Reading the interface between a nanobody and phage T3 gene 1.2 protein

The target is the gene 1.2 protein of Enterobacteria phage T3: MMMGRIYSGNLNDYKDAVARLQEDHDVTVKMESFSYENPAKMCRSCGEVLSVFTRSGHLVASRTFEHSDSDVQINAQTAWLRKVHSELKHWK

The starting binder is a nanobody: QLQLVESGGGLVQAGGSMRLSCAASGTGFLVVMGWHRQAPGKQRELVAKIILEKPYYDDSVKGRFTISRDNTKNTVYLQMNSLKVEDTAVYYCAARRLFESGKTYWGQGTQVTVSS

In silico complex, binder last:
Amino acid sequence: MMMGRIYSGNLNDYKDAVARLQEDHDVTVKMESFSYENPAKMCRSCGEVLSVFTRSGHLVASRTFEHSDSDVQINAQTAWLRKVHSELKHWK
Amino acid sequence: QLQLVESGGGLVQAGGSMRLSCAASGTGFLVVMGWHRQAPGKQRELVAKIILEKPYYDDSVKGRFTISRDNTKNTVYLQMNSLKVEDTAVYYCAARRLFESGKTYWGQGTQVTVSS
């Protein structure tokens, strides 16, 4: 459950990075949040998996961003999305 | 760790057709796959490339050549129609992955000879 998460970083920059990548390169960005209790480690793990797919649904790139449940660090995600965008733009 | 294996080259008469294939071994999505060619005494030049799913062609081959890819097999194809003697060259498969600072992987090349 994602309720109670606190986002750190610039949400508008994140949204812009997603939109630019999707529009400029005709791809789809998906983000899936996860969290779980790990009794063996006596701690909670959480994060997001960001994935970029082609128009036809093939996985181009994916990266997991792990963080504490109370502090979602979206600036690193934004930087990654911008790097993917830049790499794809460079080849045109 | 990425190997490109080309096939399909040979001798063909002008006006004929030929299909080149290049299978990639290795892991990771290939964001760019394509074909370059080198004729005797000339520099290697781009023929066609596919970036993600979008094809791009050198003007000299537009309308005659078609590039395509099969992502499930990590294979790129070049269908060459209406071949001309000036298309004679060694054709090289090329591929690139994300986040490798622009590294290009090359195949060994396959000879295409177009006779009049």

The site includes a helical stretch of the target, from Lys83 to Trp91, and a loop leading into a strand, from Thr54 to Val60. The nanobody's CDR3 loop lies against the helix, while CDR1 and CDR2 reach both regions. Numbering runs sequentially along each chain, not by an antibody scheme.

Nothing here is measured in a lab: structures and outcomes alike are computed. Each round mutates the parent, meaning the best binder so far, and is judged against it.

Q: What is the verdict on leucine in place of Arg96, in CDR3?

A: Slightly detrimental, by prediction, so the parent stays. Both side chains rest against the target's Trp91, and other binder residues even gain contacts. The contacts do not explain the small loss.

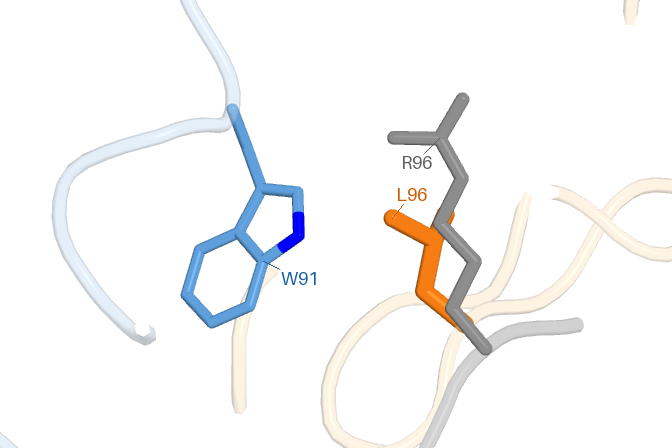
Leucine (orange) in place of Arg96 (gray), with the target's Trp91 (blue). Throughout, dashed lines are the polar contacts of just the one model drawn; the text counts only contacts that most of the models share.

Q: With aspartate in place of Glu53, in CDR2, would binding suffer?

A: Yes, predicted binding suffers, and glutamate stays. Aspartate makes the same hydrogen bonds, to the target's Thr54 and to both the side chain and backbone of Ser56. Being one carbon shorter, it may reach them with poorer geometry, though the contacts alone do not show that.

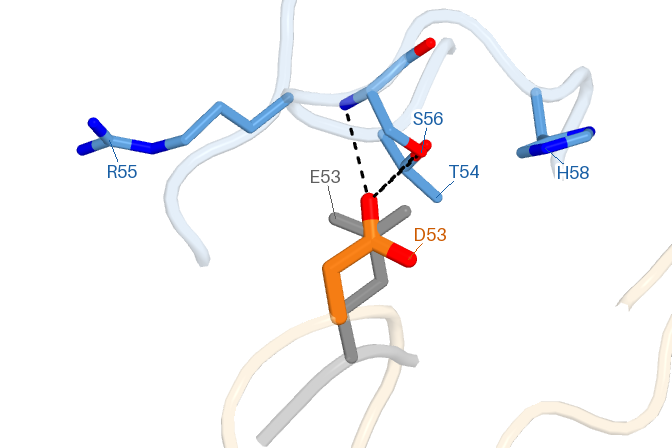
Aspartate in place of Glu53, with the target's Thr54, Arg55, Ser56 and His58.

Q: Should arginine in place of Val31, in CDR1, together with methionine in place of Arg96, count as a gain in binding?

A: No, the pair is predicted to lose heavily and is dropped. In the parent, Val31 touches the target's Leu88 and Arg96 its Trp91; the mutant cannot be placed reliably on the target. A long, charged arginine may fit badly beside leucine, but neither mutation can be blamed alone.

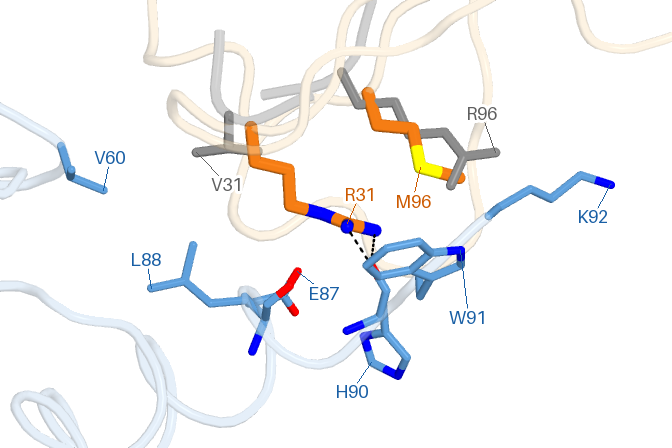
Arginine in place of Val31 and methionine in place of Arg96, with target residues including Val60, Leu88 and Trp91.

Q: Would arginine in place of Lys54, in CDR2, make the binder better?

A: Probably not; predicted binding looks unchanged, and lysine stays. Lysine only grazes the target's His25 and Asp26, whereas arginine leans on His25 and hydrogen-bonds to the backbone of Asp24. Elsewhere, the binder's Val31 gains the target's Trp91 and its Phe99 loses the target's Glu87. New contacts need not add up to a gain.

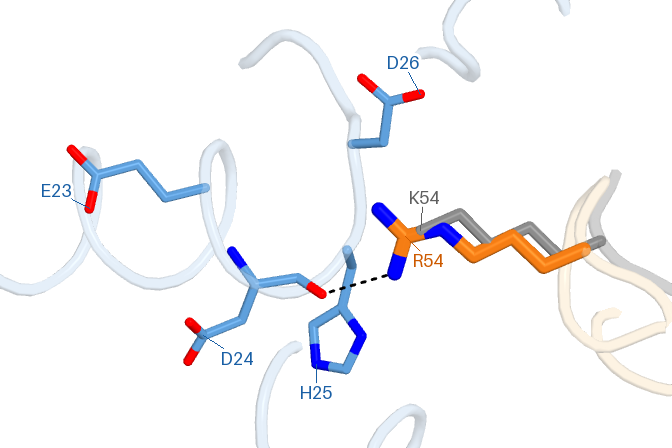
Arginine in place of Lys54, with the target's Glu23, Asp24, His25 and Asp26.

Q: What happens to binding with tyrosine in place of Glu53?

A: It is predicted to get much weaker, so the parent stands. No dependable binding arrangement emerges. A bulky ring plausibly cannot reproduce the hydrogen bonds that glutamate's carboxylate makes with the target's Thr54 and Ser56.

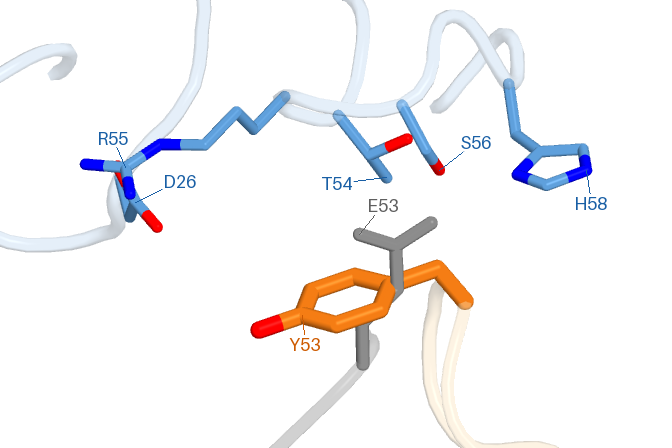
Tyrosine in place of Glu53, with target residues including Thr54, Arg55 and Ser56.

Q: And the verdict on tyrosine in place of Phe29, in CDR1?

A: Beneficial, by prediction, and this becomes the parent. The ring keeps its contact with the target's Val60 and now reaches Thr54 too, while the binder's Leu98 picks up the target's Leu88. The added hydroxyl seems to extend the ring usefully toward a polar loop.

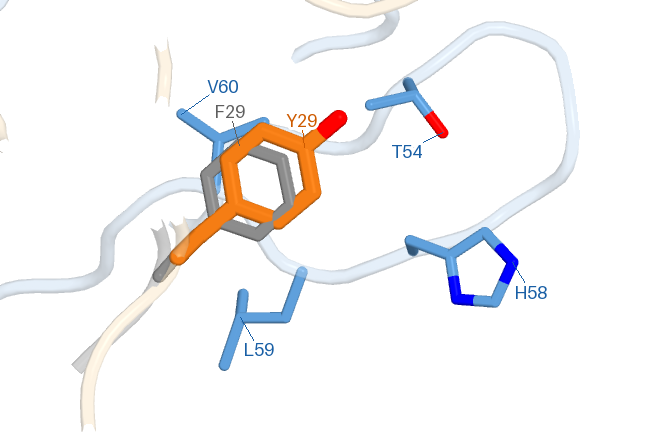
Tyrosine in place of Phe29, with the target's Thr54, His58, Leu59 and Val60.

Q: If we put isoleucine in place of Lys49, in CDR2, would binding suffer?

A: No, it is expected to hold steady, though the mutation is not carried forward. In this parent, lysine only brushes the target's Trp91 and Lys92, and isoleucine makes no lasting contact. There is apparently little to lose.

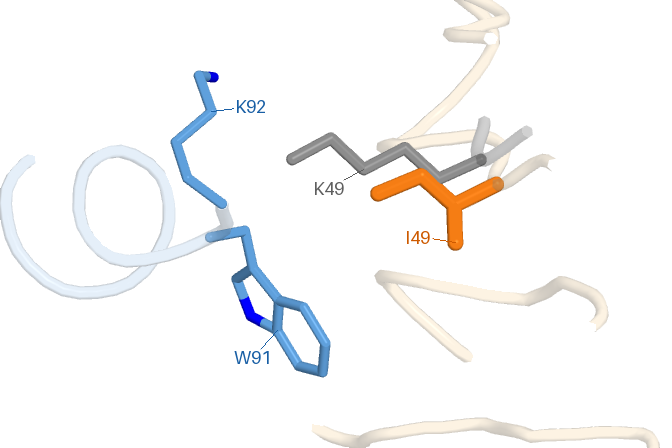
Isoleucine in place of Lys49, with the target's Trp91 and Lys92.

Q: Is isoleucine in place of Glu53, combined with phenylalanine in place of Arg96, a gain-of-binding variant?

A: No, computed binding falls sharply, and both are discarded. The mutant has no trustworthy position on the target. Isoleucine's side chain cannot hydrogen-bond to the target's Thr54 and Ser56, which fits the earlier losses at binder position 53, but the mutation beside the target's Trp91 may also contribute.

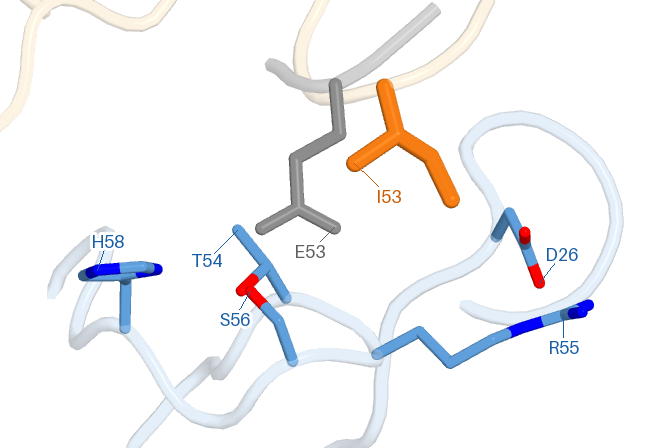
Isoleucine in place of Glu53, with target residues including Thr54, Ser56 and His58.

Q: Would threonine in place of Tyr29 improve the binder?

A: Probably not; the prediction is far worse, and tyrosine stays. Threonine still touches the target's Val60 and adds a hydrogen bond to the backbone of Leu59, but gives up Thr54. The binder's Val31 and Leu98 also lose the target's Leu88, and its Glu53 loses the bond to the target's Ser56 backbone. A large ring here may help seat the whole interface.

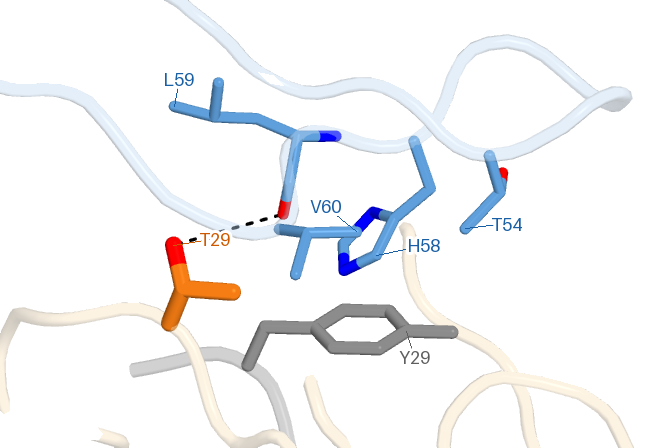
Threonine in place of Tyr29, with the target's Thr54, His58, Leu59 and Val60.

Q: What happens if we go with valine in place of Ile51, in CDR2, and serine in place of Arg96?

A: Predicted binding improves, and both pass into the parent. Each position touches the target's Trp91 before and after. Smaller side chains may let that large ring settle more comfortably, but the contacts show no difference, and neither mutation can take the credit alone.

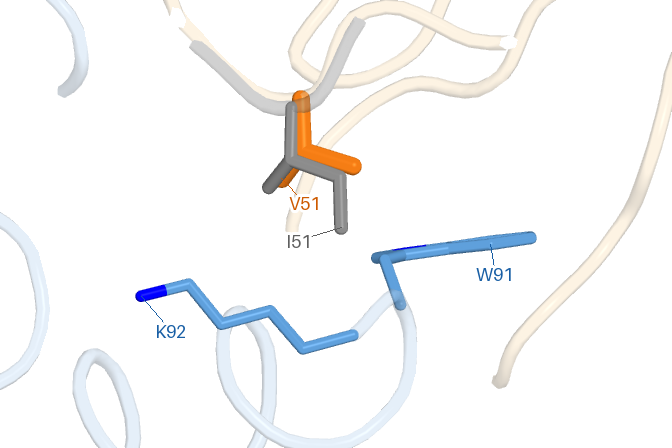
Valine in place of Ile51, with the target's Trp91 and Lys92.

Q: What is the verdict on tyrosine in place of Val32, in CDR1?

A: Neutral, as computed, so valine stays. Either residue lies against the target's Trp91, and the larger ring finds no additional partner.

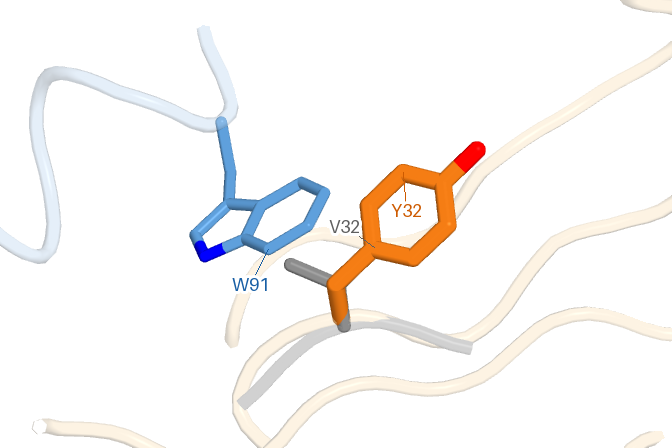
Tyrosine in place of Val32, with the target's Trp91.

Q: Would binding suffer with glutamine in place of Gly102, in CDR3?

A: No, it is predicted to improve slightly, giving a new parent. Glycine scarcely reaches the target's His90 and Trp91; glutamine rests on both and hydrogen-bonds to His90. The binder's Lys49 also gains a bond to the backbone of the target's Lys92. A side chain here seems to fill unused space.

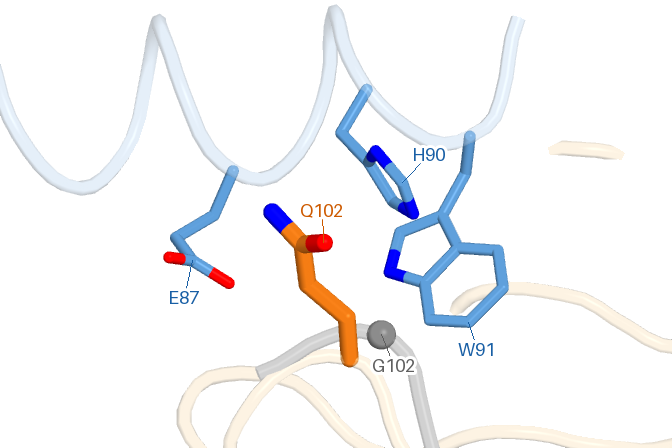
Glutamine in place of Gly102, with the target's Glu87, His90 and Trp91.

Q: Should aspartate in place of Lys49 be considered a gain in binding?

A: No, the predicted loss is large, and lysine stays. In this parent it hydrogen-bonds to the backbone of the target's Trp91 and Lys92. Aspartate holds no stable contact, and the binder's Tyr29 and Val51 lose contacts too. Since isoleucine is tolerated, albeit in an earlier parent, the likely trouble is negative charge near the target's backbone oxygens, beyond the loss of lysine itself.

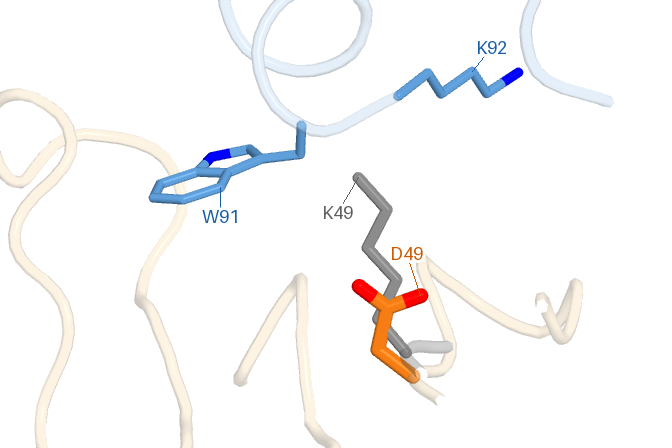
Aspartate in place of Lys49, with the target's Trp91 and Lys92.

Q: Would tyrosine in place of Gln102 make the binder better?

A: Probably, yes; modelled binding improves, and tyrosine is kept. The hydrogen bond to the target's His90 goes, but the ring lies across its Glu87, His90 and Trp91. Taken together, glycine, glutamine and tyrosine suggest that covering this helix matters more than that bond.

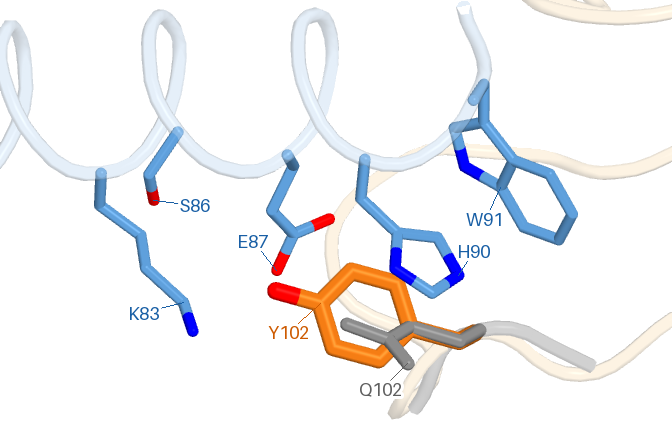
Tyrosine in place of Gln102, with target residues including Glu87, His90 and Trp91.

The best design carries Tyr29, Val51, Ser96 and Tyr102. It is predicted to bind far better than the starting nanobody, with a confidently modelled interface.

Its sequence is: QLQLVESGGGLVQAGGSMRLSCAASGTGYLVVMGWHRQAPGKQRELVAKIVLEKPYYDDSVKGRFTISRDNTKNTVYLQMNSLKVEDTAVYYCAASRLFESYKTYWGQGTQVTVSS

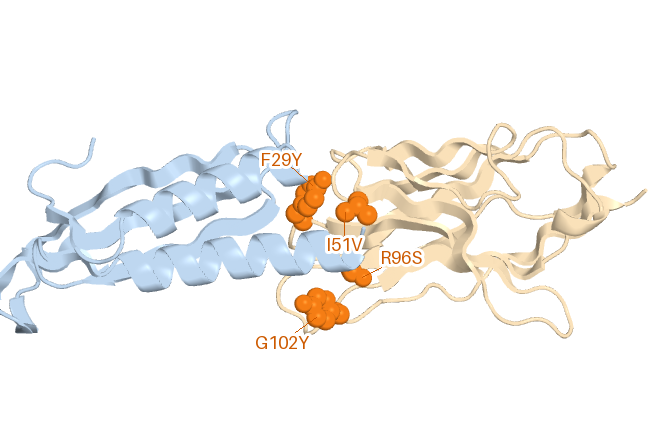
The final complex, with the target pale blue, the binder pale orange and the side chains that differ from the start as orange spheres.

So what does this target want? Along its loop and strand, the predictions favor an aromatic residue at binder position 29, preferably tyrosine, and glutamate at 53 to hydrogen-bond with the target's Thr54 and Ser56. Around the target's Trp91, they favor tyrosine at binder position 102 and the smaller Val51 and Ser96, tested only as a pair. Valine suffices at 32, and lysine at 49 can reach the target's backbone. The binder's Val31, Leu52, Leu98 and Phe99 supply hydrophobic contact around the target's Val84 and Leu88, though none is mutated alone.

The predictions argue against shortening Glu53 or exchanging it for a ring, trading the ring at 29 for a small side chain, and putting a negative charge at 49.